# A nanobody interface with Pasteurella multocida PM0489

A loop phenylalanine, surrounded in the starting model by hydrophobic side chains of the binder, was the most distinctive residue of this site on the UPF0275 protein PM0489 from Pasteurella multocida. The binder was a nanobody (VHH). All structures and binding effects here are model predictions, and experiments might show otherwise.

Target sequence: MILSFEYINSFNRLIPICDSCSNYPIGSYVATYIRLFGKNEFEEKGIYDDIVNISIENEFVGFDGIDAFIEGDKVRIGFYLYGKGDEPEDYDPEESEFEIIDRKELIYILKRWKVFIHKPITDPHYQEIIDTKEAYL

Starting nanobody: QLQLVESGGGLVQAGGSLRLSCTASGSIFIMGWFRQGPGKEREFVASIHWFSGSTYYVDSVKGRFTISRDNAKNTLYLQMNSLKSEDTAVYYCAALGLFPSELGLHWGKGTRVTVSS

Folding the sequences together gives this model.
């Protein structure tokens, strides 16, 4: 998938935005998930550390209001998701909305996002275009 | 459409407290408060990242105002303490929607706060 990193001017500041450059809805859930990582999410032990630690094979790595699950070498990201075996009795999987990304691709993009949000802002029009397949090069 | 409805404005004495609420009708990325005082331009007050809970404040309200949210009620709050006459304004709720089609700022109609001496 192809993602963009850029800034929008809102709420009295330049806000880092990750968005999908692919045809909707491809990459939309991944882009939404990535832009929720602020500096604290990288500097404090938490879900980023769980994602990059490949010995963790199953774990919830979502935010309040967006679900994400490590499932081996894949991550499921979306809404109305539950961990395997934790589904409520009345769970309807057809009500879930999600994308699956290779964990290696997610790690690569999160590392690029970490660098992007820690950069001093010298050009408010600065943009990065990232192909997640770069994770394999 | 993302719609925002404010409440909780009113008249309060200097040194007093007031809590504003704003209920949203859609999925949110960032919500916050702006205000417009008499004869002034609309100014930023505070914002909260909806999912992470990260907050940002203008310097003039730090330590006196607290922004918070209740995800279950899709509701934003502004707790205003140690109110000053300079805080007299119409307070506007604002939001960036979660989805790309809603990333433009959405505005509420405002709620009036008057701080008397």
């Amino acid at each position: 998938m192809i993602l963009s990193f850029e800034y929008i001017n809102s709420f009295n500041r330049l806000i880092p935005i990750c968005d999908s450059c692919s045809n909707y809805p491809i990459g939309s859930y991944v882009a939404t998930y990535i832009r929720l990582f602020g500096k604290n999410e990288f500097e404090e032990k938490g879900i980023y550390d769980d994602i990059v630690n490949i010995s963790i094979e199953n774990e919830f790595v979502g935010f309040d209001g967006i679900d994400a699950f490590i499932e081996g070498d894949k991550v499921r990201i979306g809404f109305y998701l539950y961990g395997k075996g934790d589904e409520p009795e009345d769970y309807d999987p057809e009500e879930s909305e999600f994308e699956i990304i290779d964990r290696k691709e997610l790690i690569y993009i999160l590392k690029r996002w970490k660098v992007f949000i820690h950069k001093p802002i010298t050009d408010p029009h600065y943009q990065e275009i990232i192909d997640t397949k770069e994770a394999y090069l | 459409q993302l719609q925002l409805v404010e409440s909780g404005g009113g008249l309060v004495q200097a040194g007093g407290s007031l809590r504003l609420s704003c209920t949203a009708s859609g999925s949110i990325f960032i919500m916050g408060w702006f205000r417009q005082g008499p004869g002034k331009e609309r100014e930023f007050v505070a914002s909260i990242h909806w999912f992470s809970g990260s907050t940002y404040y203008v310097d003039s309200v730090k330590g006196r105002f607290t922004i918070s949210r209740d995800n279950a009620k899709n509701t934003l709050y502004l707790q205003m303490n140690s109110l000053k006459s300079e805080d007299t304004a119409v307070y506007y709720c604002a939001a960036l929607g979660l989805f790309p089609s809603e990333l433009g700022l959405h505005w509420g109609k405002g709620t009036r706060v008057t701080v008397s001496s």

Residues are numbered sequentially along each chain, without an antibody numbering scheme. That phenylalanine, target F11, lay against binder I30, F34, F44, S47, A94, L96 and L105. Nearby, the target presented helical residues T32, R35 and L36 and loop residues F63 to G65. Each variant was made by mutating the template, meaning the best nanobody up to that point.

## The flanks of the target helix

The first mutation, H49Y, replaced a histidine that rested against target L36. Binding to the target under H49Y was predicted to be improved, and the variant became the template. The tyrosine only grazed target R13 and I15, while binder L103 gained packing against target R35. The benefit may have come from a resettling of the interface, since the tyrosine's own contacts explained little.

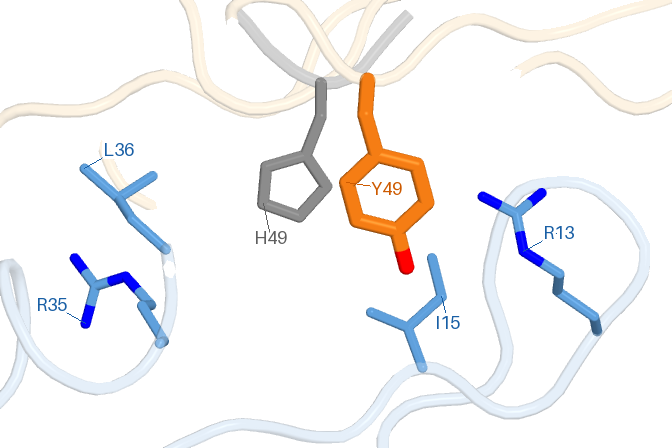
H49Y, with the old side chain in gray, the new one in orange, and target R13, I15, R35 and L36 in blue. The close-ups each come from a single predicted structure, whose polar contacts are dashed; a bond that most other predictions lack is treated as absent in the text.

L96F and L103Y together replaced leucines that lay against target I8 and F11 and against target R35, respectively. Applied to the template, the pair was computed to be binding-neutral and was not kept. F96 retained only target I8. Y103 packed against and hydrogen-bonded to target D19 and R35 and also bonded to the backbone of target C18, while binder Y56 reached target N12. These gains may have offset the lost F11 contact.

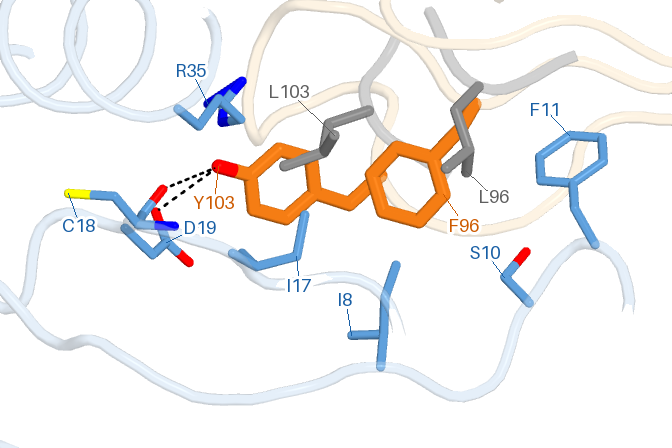
L103Y and L96F with target I8, F11, C18, D19 and R35.

E102D shortened an acidic side chain that had no lasting contact with the target. The prediction marked it as probably a neutral change, and the template stayed the same. The aspartate was equally unengaged, which suited that result, although binder S54 gained a hydrogen bond to target N40 and binder L96 met target S10.

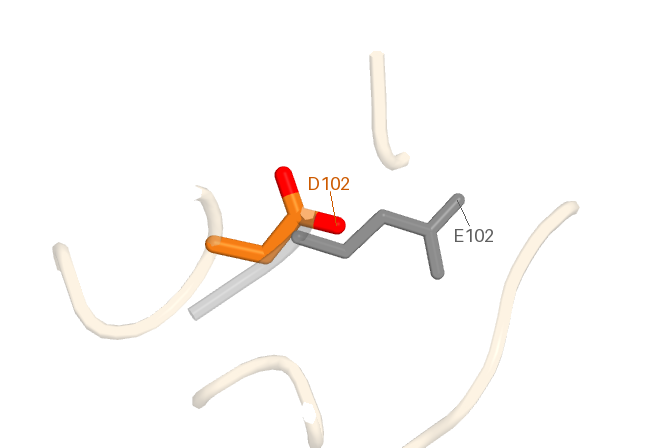
E102D, with no target residue close enough to be drawn.

## The hydrophobic surfaces at target F11 and L36

G32L added a branched side chain where glycine had lightly brushed target F11. Predicted binding under G32L was severely impaired, and the mutation was dropped. The nanobody could no longer be placed reliably on the target. Glycine may leave room that the F11 ring or the binder's own fold requires.

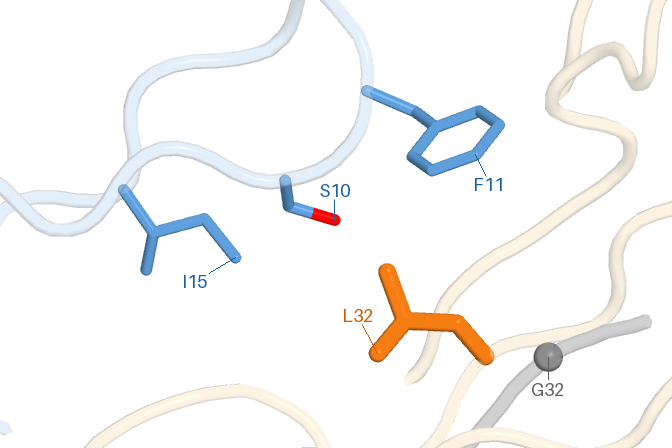
G32L with target S10, F11 and I15.

F51L was paired with L98K. Binder F51 had contacted target L36, D64 and G65, while L98 had lain against target T32, L36 and G65 and made a backbone hydrogen bond to target R35. Applied to the template, the pair strongly disfavored modelled binding and was discarded. No dependable binding mode emerged. Placing a charge on a largely nonpolar patch was a plausible cause, but the mutations were not separated.

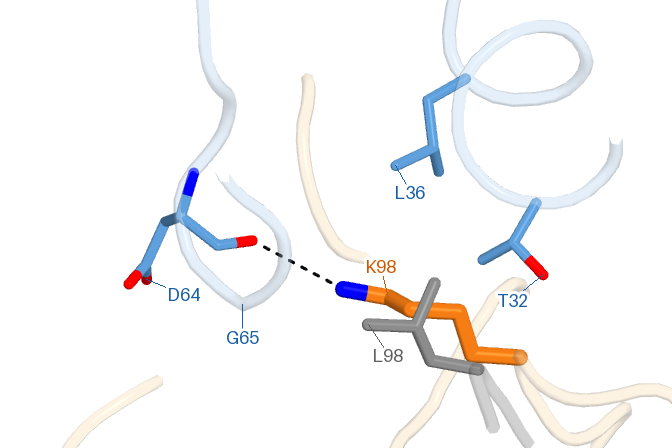
L98K with target T32, L36, D64 and G65.

M31I and A95Y changed residues that each made only glancing contact with target F11. The computed effect was probably neutral, and neither was retained. Both new side chains remained marginal to F11, suggesting that they pointed largely away from it. Elsewhere, binder P100 replaced L103 against target R35, binder S54 bonded to target N40, and binder A94 lost its packing with F11.

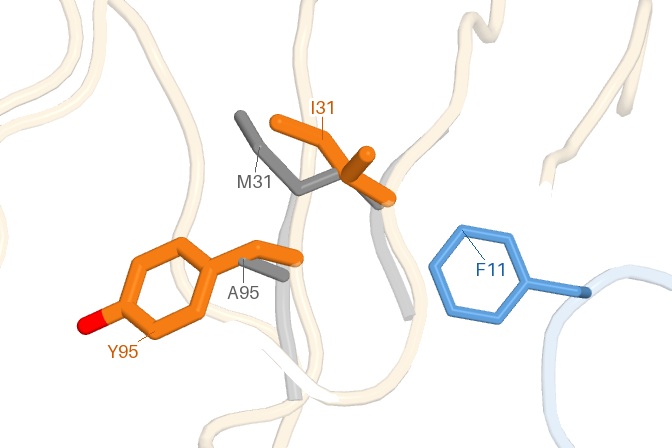
M31I and A95Y with target F11.

## The binder loop facing target F79

A94L and F99W enlarged residues that sat against target F11 and F79, respectively. Binding under the pair was predicted to be preserved, and the template was unchanged. L94 still met F11, and W99 spread across target Y29, T32 and F79. Binder Y49 took over the hydrogen bond to target R13 from S47, but binder L98 and L103 lost contacts with the target helix. Extra bulk appeared to redistribute packing without a net gain.

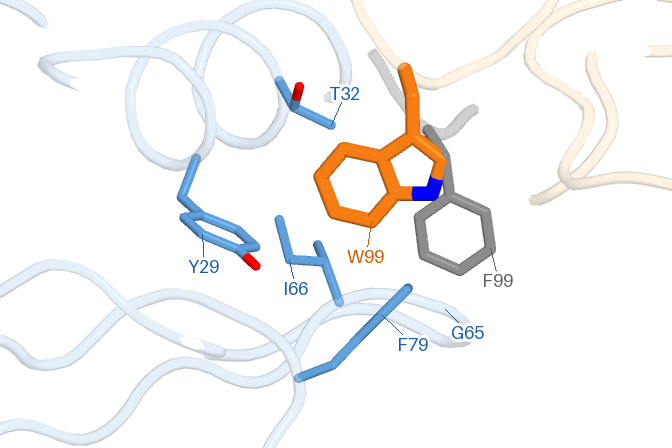
F99W with target Y29, T32, G65, I66 and F79.

F99R put a positive charge in place of the ring that lay on target F79. Applied to the template, it strongly favored predicted binding and was carried forward. The arginine kept the F79 contact and added a salt bridge to target E97. Its long stem probably substituted for the ring while its charged tip reached an acid with which neither phenylalanine nor tryptophan could form an ion pair.

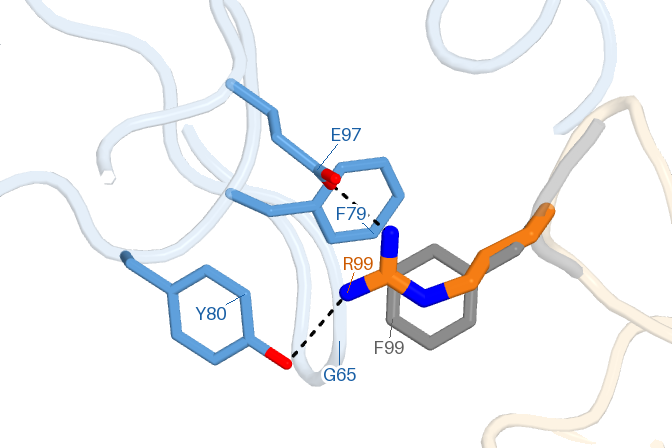
F99R with target G65, F79, Y80 and E97.

L96D and R99G replaced the leucine against target I8 and F11 and the arginine engaging target F79 and E97. The variant was modelled as probably a much worse binder and was set aside. Its position on the target was uncertain. A carboxylate in a hydrophobic cluster and the loss of the salt bridge could each have contributed.

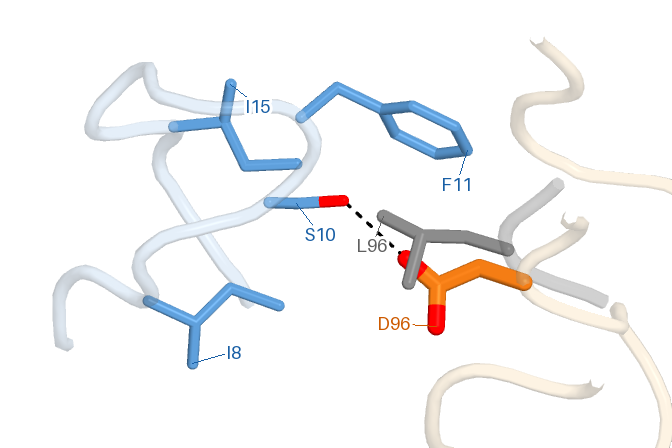
L96D with target I8, S10, F11 and I15.

## The rim and the F11 pocket

S52K lengthened a serine that had no consistent target partner. Modelled binding under S52K was preserved, and the mutation was not adopted. The lysine formed a salt bridge with target E41 and a hydrogen bond to the backbone of target L36, while binder F29 lost target I15 and other packing shifted. An ion pair at the rim may barely repay the cost of shedding water and ordering a flexible side chain.

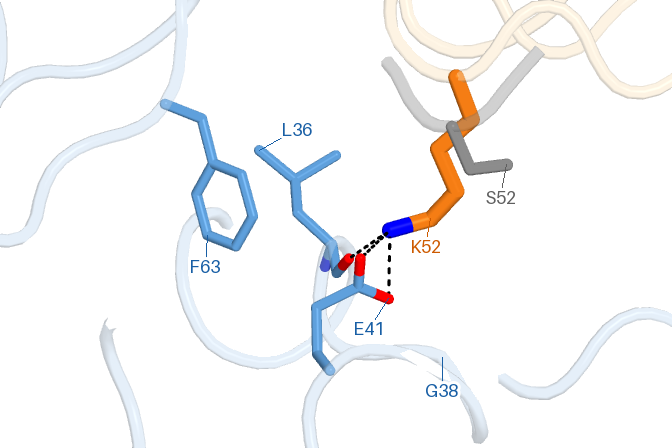
S52K with target L36, G38, E41 and F63.

G32T placed a small, polar, branched residue at the glycine that skimmed target F11. Applied to the template, it was predicted to disfavor binding heavily, so glycine remained. No credible complex was obtained. Since threonine and leucine fared alike, size or backbone geometry seemed a likelier constraint than polarity.

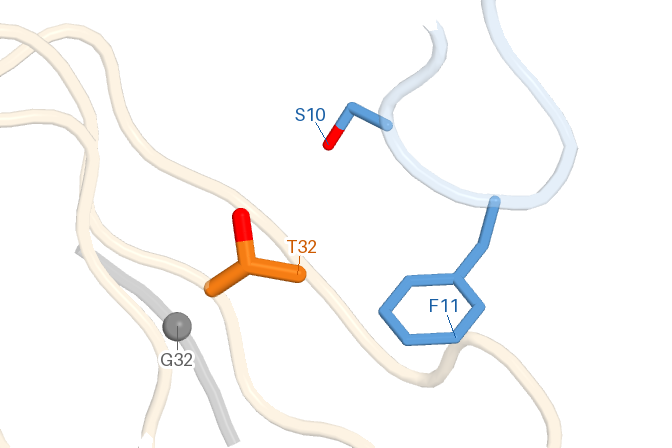
G32T with target S10 and F11.

## The helical face at target S28 and R35

P100G removed a proline that leaned on target S28. This was probably a neutral change for computed binding, and it was not kept. The glycine backbone hydrogen-bonded to target T32, while binder L103 came away from target R35, perhaps an even exchange.

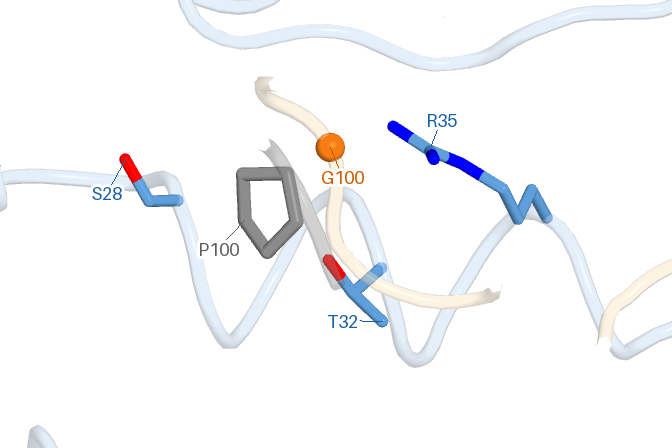
P100G with target S28, T32 and R35.

P100G was then combined with L105D, altering both the proline at target S28 and a leucine against target F11. Binding under the pair was expected to be preserved, and the template stood. G100 only grazed target T32 and R35, D105 hydrogen-bonded to target S10, and binder F51 moved from target F63 to L36, D64 and G65. Position 105 probably lay near enough to the edge of the F11 cluster to accept a charge.

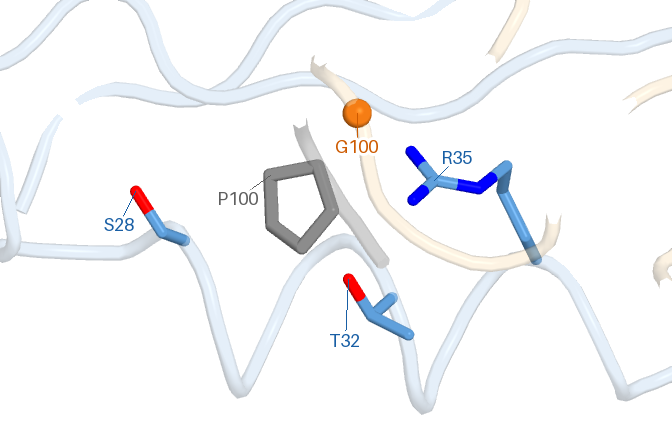
P100G from the paired variant, with target S28, T32 and R35.

F51S and P100S introduced serines in place of the phenylalanine, which in this template rested on target F63, and the proline at target S28. Applied to the template, the pair favored predicted binding, and both were carried forward. S51 made only slight contact with target L36 and F63, whereas S100 hydrogen-bonded to target R35. The new bond or the removal of an unsettled ring might have helped, but neither mutation was tried alone.

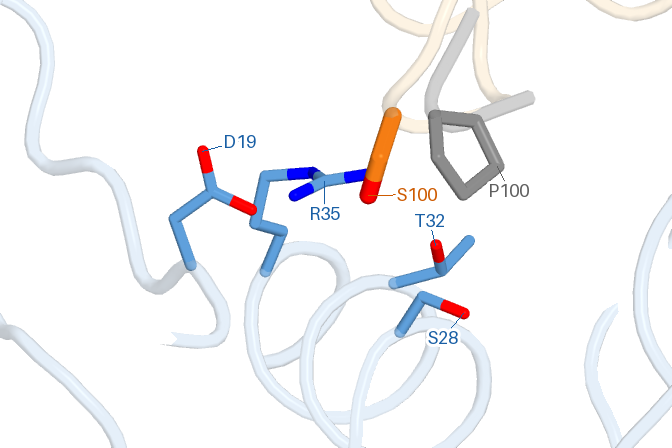
P100S with target D19, S28, T32 and R35.

## The surface from target E97 to F11

R99V substituted a short hydrophobic residue for the arginine that engaged target F79 and E97. The prediction indicated probably a worse binder, and arginine was retained. Valine lost both partners and merely brushed target T32 and R35. Binder L96 and L103 also lost their packing with target I8 and R35, respectively. This supported the inference that position 99 benefited from both reach and positive charge.

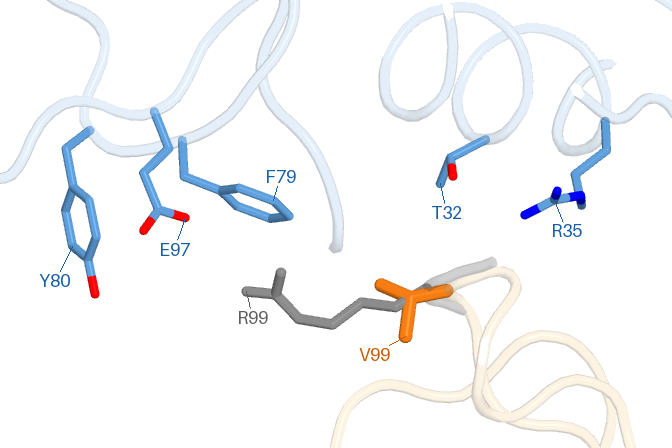
R99V with target T32, R35, F79, Y80 and E97.

S52I and A94F enlarged a serine in faint contact with target E41 and the alanine against target F11. Computed binding under the pair was greatly impaired, and both were dropped. The model gave no trustworthy arrangement of the complex. Lysine at 52 and leucine at 94 had been tolerated, so added size alone was an unlikely explanation. A rigid ring crowding F11 or a branched hydrophobe at 52 could have been responsible.

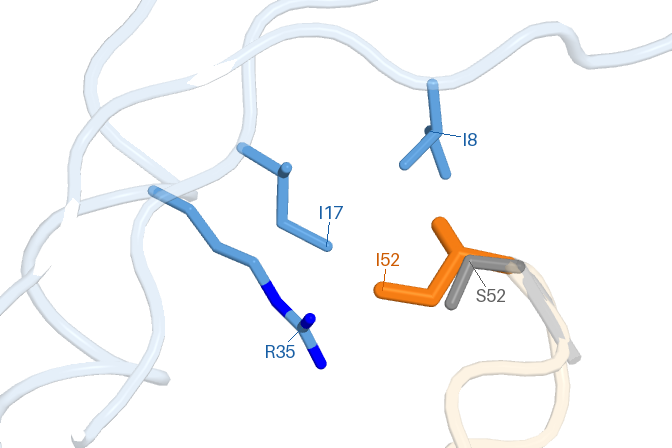
S52I, with the old binder laid onto the new pose and target I8, I17 and R35 drawn.

L105I changed the branching of a leucine that adjoined target F11. Applied to the template, it was modelled as binding-neutral and was not adopted. Isoleucine kept the F11 contact, while binder L98 gained target F79 and binder L96 lost target I8. As with aspartate, the position appeared permissive.

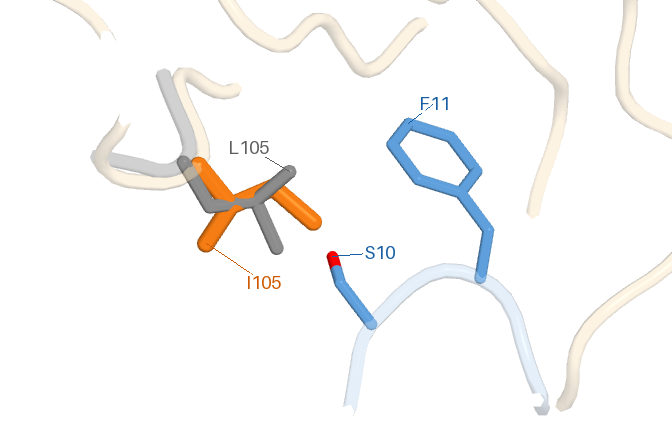
L105I with target S10 and F11.

L98H replaced the leucine that covered target T32, L36 and G65 and bonded through its backbone to target R35. The variant was predicted to be probably a far worse binder, and leucine stayed. Histidine kept all these partners and added a backbone hydrogen bond to target T32, so the contacts alone did not explain the loss. Burying a polar group here may have been costly, which would also fit the variant containing L98K.

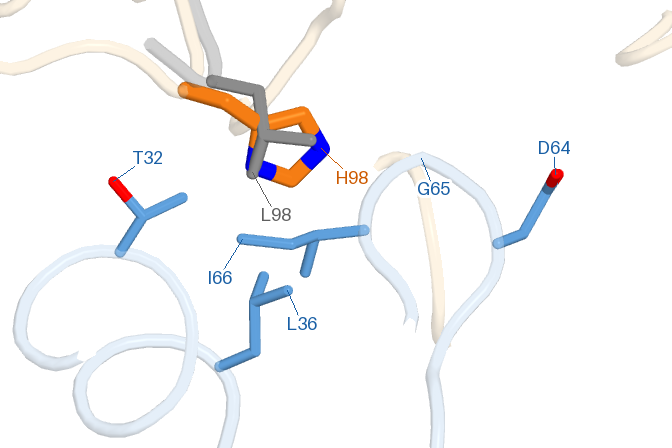
L98H with target T32, L36, D64, G65 and I66.

## The interface as a whole

The best design carried H49Y, F51S, F99R and P100S. It was predicted to bind far better than the starting nanobody, and its interface was modelled with confidence.

Final nanobody: QLQLVESGGGLVQAGGSLRLSCTASGSIFIMGWFRQGPGKEREFVASIYWSSGSTYYVDSVKGRFTISRDNAKNTLYLQMNSLKSEDTAVYYCAALGLRSSELGLHWGKGTRVTVSS

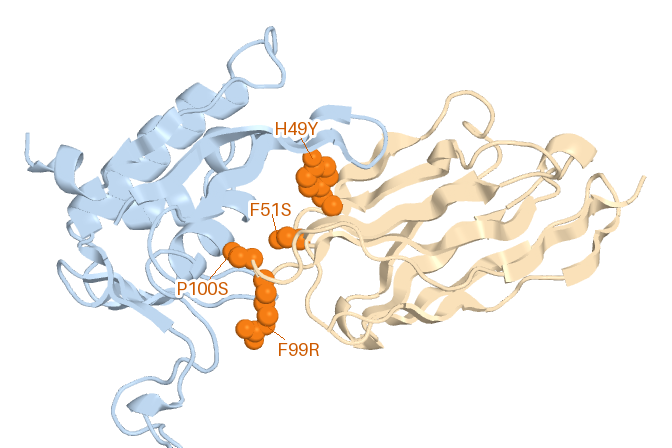
The whole final complex, with the target in pale blue, the binder in pale orange and the side chains that differ from the start as orange spheres.

The predictions favored a largely hydrophobic enclosure for target F11, formed by binder I30, F34, F44, S47, A94, L96 and L105, with glycine kept at binder position 32. At the target helix they favored leucine at binder position 98, accompanied by F29 and L103. The clearest gain came from arginine at 99, long enough to lie on target F79 and pair with target E97. Tyrosine at 49 was also preferred, as were serines at 51 and 100 taken together. Hydrogen bonds from binder S47 to target R13 and from binder N71 to target D64 were present in the final model, although neither residue was mutated.

The predictions argued against branched side chains at binder position 32, polar or charged replacements at 98, and a short uncharged residue at 99. Aspartate at 96, phenylalanine at 94 and isoleucine at 52 remained suspect, having appeared only in disfavored pairs. Additional polar contacts from positions 52, 103 and 105 brought no net predicted benefit in the variants that made them.